Designing a minibinder against a Rhodospirillales transposase DDE domain-containing protein

The target was a transposase DDE domain-containing protein from Rhodospirillales, possibly a single domain of it. Its binding site was a largely hydrophobic surface of helices, strands and loops, with some charged side chains.

Target sequence: MLVLTRVKIGVGGHPIDDLVSDLFSDKAAAQIIGRDYIQSTRDPFTIRKKMDSLLQVISGYDAPTKKRTVKKLIKHDFITARVVIVNGWVLSETEVTLCTLALTS

Starting minibinder, 93 residues: SEEEREIREAIRNIRRILYLIDDAIYNDDDDDEETYRRYIRTLRILLDILEDLLEETDNPELRERLRELIRLAERLIRKAERRIRRARRRRRQ

Co-folded model of the target and the binder:
């Protein structure tokens, strides 16, 4: 049911790939988590909104600043209990959103 | 105070997350090292948060509760590390 429209998220040496490899063993591992999250949540509008919001928040930053910003967002999620369980993994909402972005990069 | 209320809420939330991780490690019958490494990664993020919160308050009650959570997170890391060693032994057999 979920339709992923390919958008130009990865233009210009996609910065999401660096963020994903910093957080997960590799991009394929993140993609598996992202796919499973989408299938279990079945709310493509909310997922897309979170993906767009995360990209907007880090827009215009250099790579070190993107990493620091994402780390702060992850900490904020844990502080406010914004966590999900995917395949037995306890992940912040920011981390799973990065996993869904890995599917489109 | 407002700051102390916010720290108390953070303690409650992080304690709940630590119990979710503890339960996940206990119920996990997967011998995949990667699974336990990911638990450790999350636990280290939680430790970093707890240490930041410890620096933000002089309230001795809150500081003791934060230290209790730090000790719990450290214990869970050691538990996950033992699971990694167990997984390594089983692959060698």

All structures and effects on binding described here were computed, not measured.

In the starting model, binder residues I17, T42, I45, L46 and I49 gathered around target F78. The binder's first helix also reached target I79, A81, V83 and V90, while its second lay against target L23 and W89 and formed salt bridges with K75 and E95. Each trial made one change to the template, meaning the best design so far, and only a change that ranked higher was carried forward.

Trial 1 made D31A in a binder loop, where the aspartate had no stable contact with the target. Predicted binding was essentially unchanged. Alanine made no contact either, so the position probably lay too far away to matter.

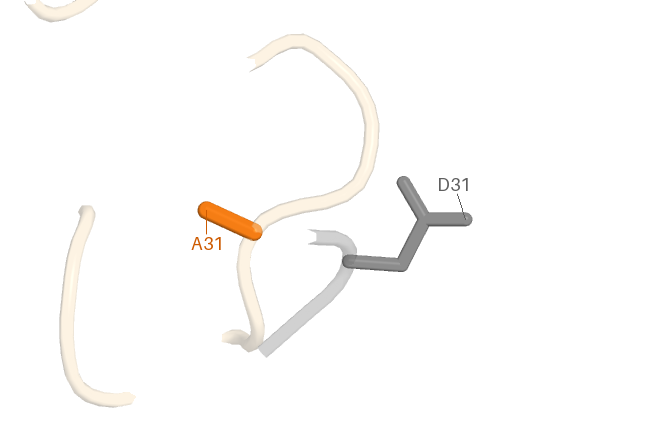
D31A, with the old side chain gray and the new one orange; target residues, blue in close-ups, are too distant to appear here. Dashes in these pictures mark polar contacts in a single prediction; the text follows the consensus of the predictions, so the two can differ.

Trial 2 introduced I49R in the second helix, replacing an isoleucine that rested on target K75, F78 and I79. The variant was predicted to bind far worse. It could not be placed reliably on the target, but a long, charged side chain plausibly suited this hydrophobic patch poorly.

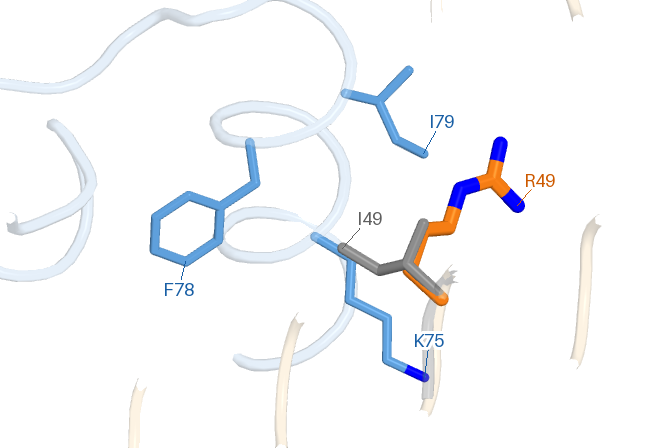
I49R laid onto the template's pose, with target K75, F78 and I79.

Trial 3 tested I21T in the first helix, where isoleucine touched target V90. It ranked about level with the template. Threonine only grazed V90, while binder Y39 gained contact with target W89. Either the original contact contributed little or the new one compensated.

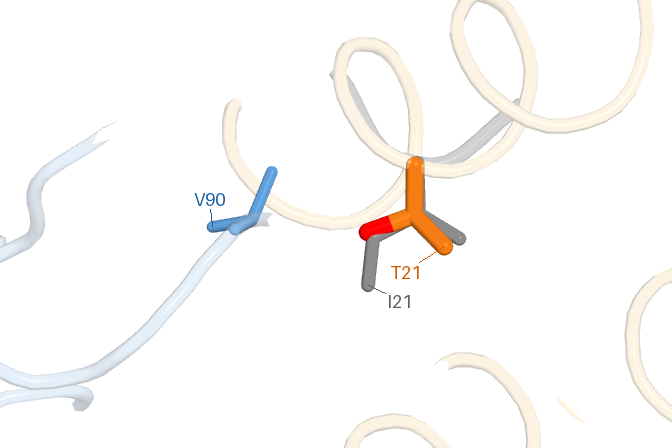
I21T beside target V90.

Trial 4, I49D, returned to the isoleucine lying on target K75, F78 and I79. Predicted affinity decreased sharply. Aspartate still touched K75 and I79 but lost F78, and formed no salt bridge with the lysine. Burying a carboxylate in place of a hydrocarbon was probably costly.

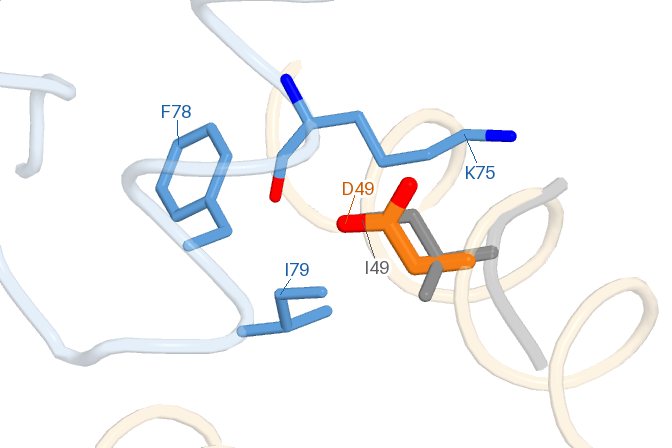
I49D with target K75, F78 and I79.

In trial 5, I21F put an aromatic ring in place of the isoleucine against target V90. Predicted binding was reduced. Phenylalanine kept that contact and binder L20 also reached V90, so the contacts did not explain the decline.

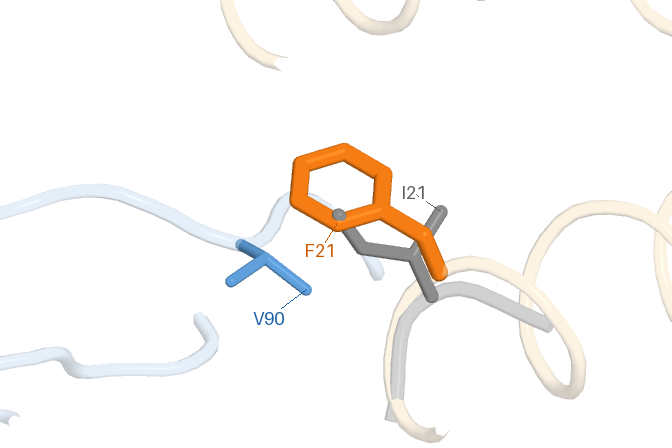
I21F next to target V90.

Trial 6 made E9M at a first-helix glutamate with no lasting target contact. Predicted affinity increased, and the variant became the template. Methionine only brushed target I79 and T80, while binder A10 settled against I79 and binder I21 left target V90. Removing a charge near hydrophobic I79 may have let this end of the helix sit closer.

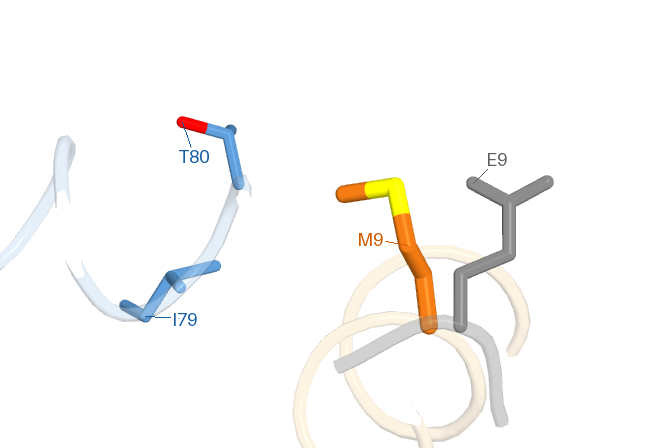
E9M with target I79 and T80.

Trial 7, N13S, shortened a first-helix asparagine that hydrogen-bonded to the backbone of target I79 and touched A81. The design ranked lower. Serine retained a bond to that backbone and touched target I79, T80 and A81, leaving no obvious loss. Asparagine's longer reach perhaps gave better bonding geometry.

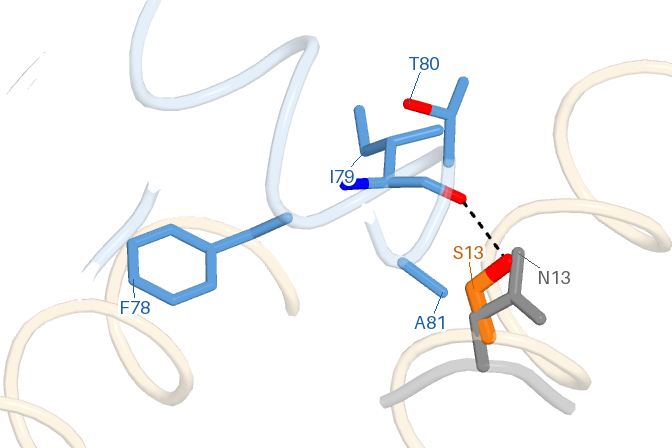
N13S with target F78, I79, T80 and A81.

Trial 8 tested R41L in the second helix, where arginine bonded to the backbone of target L23 and formed a salt bridge with E95. Predicted binding stayed about the same. Leucine simply rested on L23. Elsewhere, binder N13, I21 and T35 gained packing, while A10 lost its contact and R38 and T42 lost hydrogen bonds. These shifts may have cancelled out.

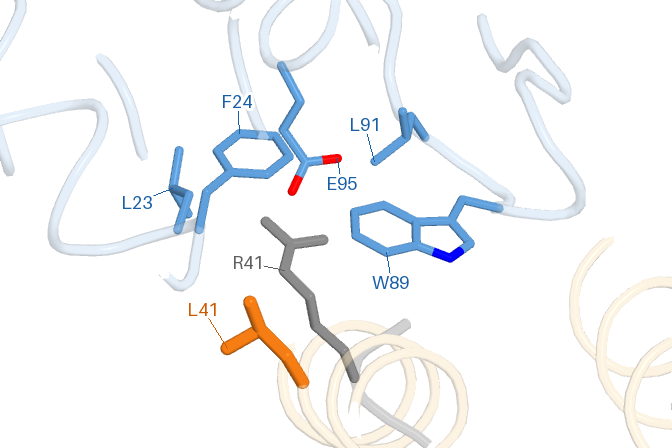
R41L with target L23, F24, W89, L91 and E95.

Trial 9, D48A, removed a second-helix carboxylate paired with target K75. The ranking hardly moved. Alanine had no stable contact, but binder E56 took up a salt bridge with K75 and binder N13 packed against target I79. Other acidic residues could apparently satisfy the lysine.

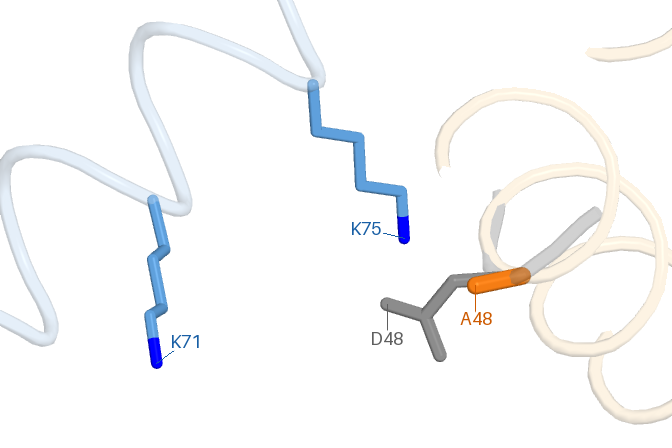
D48A with target K71 and K75.

Trial 10 introduced R38F at a second-helix arginine that bonded to the backbone of target N87 and leaned on W89. Predicted affinity held steady. The ring touched target F24, W89, L91 and E95, and binder E34 and T35 gained contacts too. However, binder T42 lost its hold on target V90, and binder A10 left target I79, possibly offsetting the added packing.

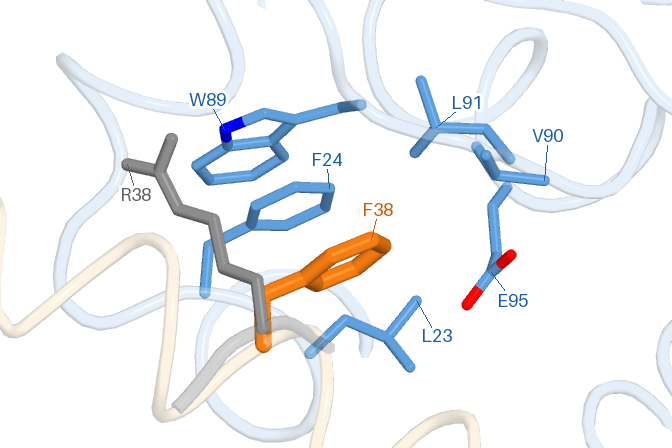
R38F, with the earlier binder laid onto the new pose, beside target L23, F24, W89, V90, L91 and E95.

Trial 11, R41V, again replaced the arginine linked to target L23 and E95. It was predicted to bind about as well as the template. Valine made no consistent contact, and other contacts shifted, with binder E34 reaching target S25 and W89. Together with the leucine result, this suggested that the arginine's polar interactions were dispensable.

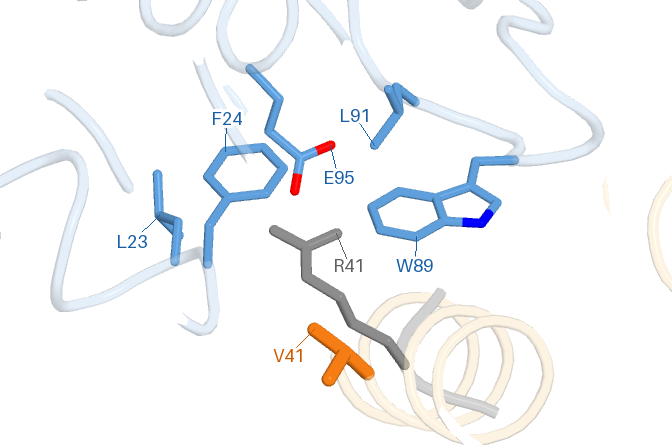
R41V with target L23, F24, W89, L91 and E95.

Trial 12 made T42V in the second helix, where threonine sat against target F78 and V90 and hydrogen-bonded to the V90 backbone. Predicted binding was greatly reduced. Valine kept only F78, and binder A10, I17 and I49 lost contact with target I79, V83 and F78, respectively. Valine resembles threonine with a methyl replacing the hydroxyl, so that small polar group probably helped seat the binder. The hydrogen bond had vanished without penalty in trials 8 and 10, so a methyl facing the polar backbone may have mattered more than the missing bond.

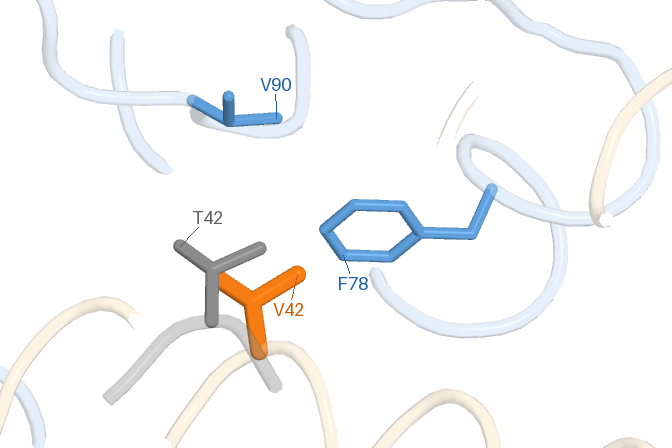
T42V with target F78 and V90.

Trial 13, I49F, placed a larger hydrophobic residue where isoleucine met target K75, F78 and I79. It ranked far lower. No dependable bound structure emerged, but alongside the arginine and aspartate results, this implied that the position needed a particular shape as well as nonpolar character.

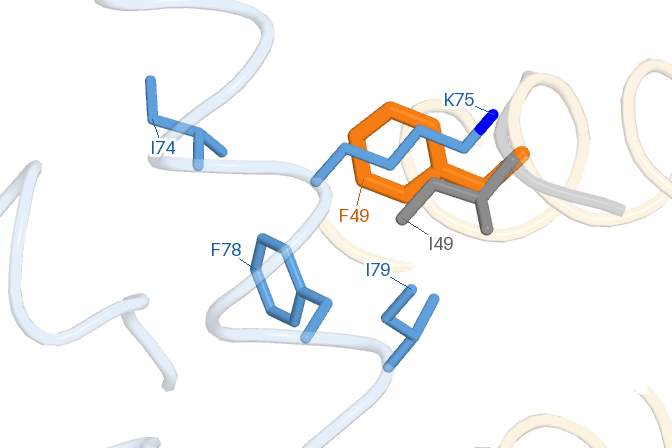
I49F with target I74, K75, F78 and I79.

Trial 14, R16D, reversed the charge of a first-helix residue that only skimmed target A81. This change was expected to reduce affinity. Aspartate had no stable contact, binder A10 left target I79, and binder R38 lost its bond to target N87. The effect may have been indirect, through altered electrostatics or helix placement.

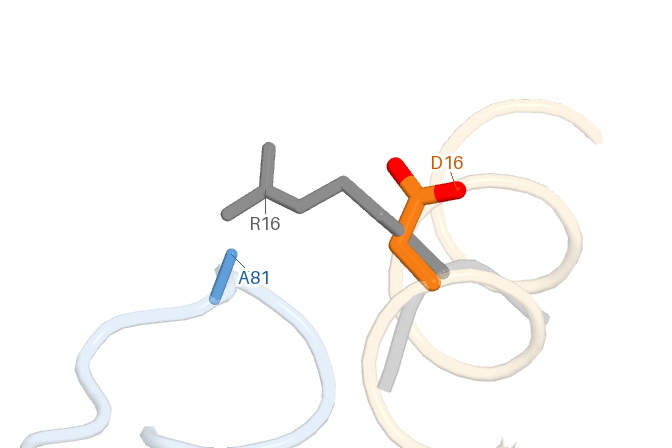
R16D near target A81.

Trial 15 tested A24M at a first-helix alanine that had no regular contact with the target. Predicted binding was improved, and the change joined E9M in the template. Methionine lay against target I85, G88 and V90, although binder R38 lost its bond to target N87. The long, flexible side chain probably covered hydrophobic surface that alanine could not reach.

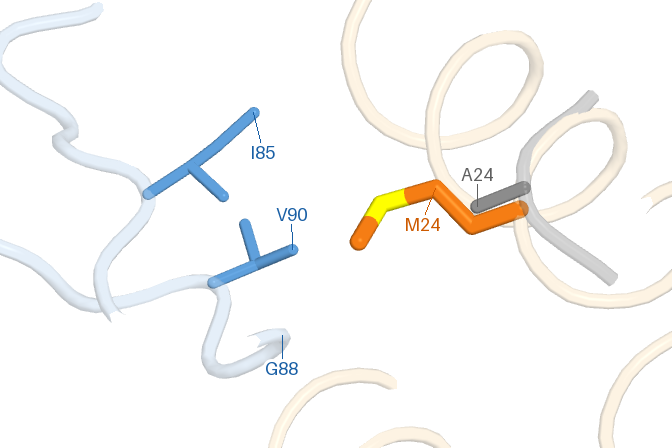
A24M with target I85, G88 and V90.

Trial 16, R38K, exchanged the arginine resting on target W89 for another positive residue. Predicted affinity was about the same. Lysine kept W89 and bonded to the target N87 backbone, while binder R41 met target F24 and binder E56 paired with target K75. As with phenylalanine here, extra contacts seemed to add little.

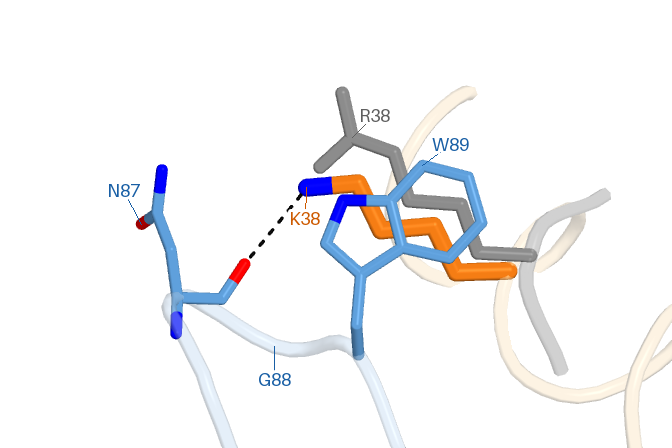
R38K with target N87, G88 and W89.

Trial 17, N13I, replaced the asparagine that bonded to the target I79 backbone and touched I79 and A81. The variant was predicted to bind much worse. Isoleucine contacted target I79, T80 and A81, but its side chain could not form the hydrogen bond. That loss likely explained why the penalty was larger than for serine.

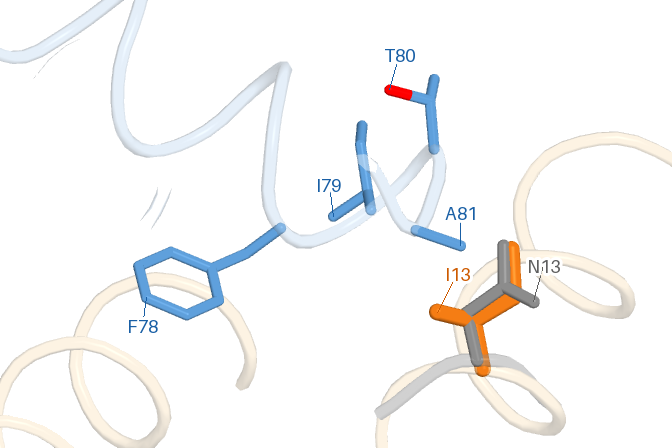
N13I with target F78, I79, T80 and A81.

The best design overall was E9M/A24M. It ranked far higher than the starting design, and its interface was predicted with confidence.

Final sequence: SEEEREIRMAIRNIRRILYLIDDMIYNDDDDDEETYRRYIRTLRILLDILEDLLEETDNPELRERLRELIRLAERLIRKAERRIRRARRRRRQ

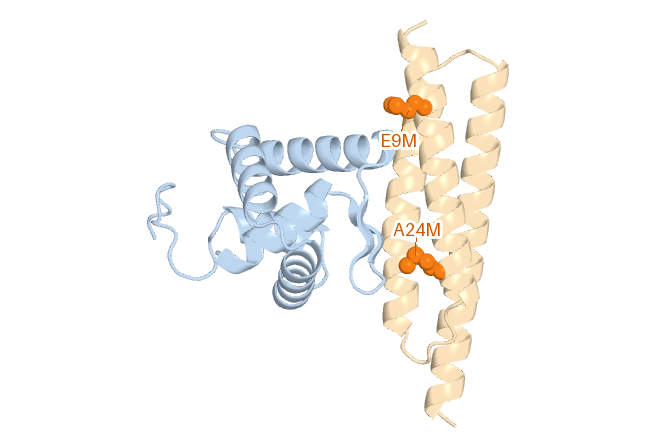
The final complex, with the target pale blue, the binder pale orange and the E9M/A24M side chains as orange spheres.

The predictions favored a closely fitted hydrophobic core around target F78 and I79, with isoleucine at binder position 49. Binder I17, I45 and L46 also lined this core but were never varied. Beside it, the preferred residues were asparagine at 13 and threonine at 42, both able to hydrogen-bond to the target backbone. Gains came at the margins, from methionine at 9 near target I79 and T80, and at 24 against target I85, G88 and V90.

Binder positions 31, 38, 41 and 48 tolerated the changes tried, even where a salt bridge was removed. The predictions argued against charge or an aromatic ring at 49, valine at 42, serine or isoleucine at 13, phenylalanine at 21 and aspartate at 16.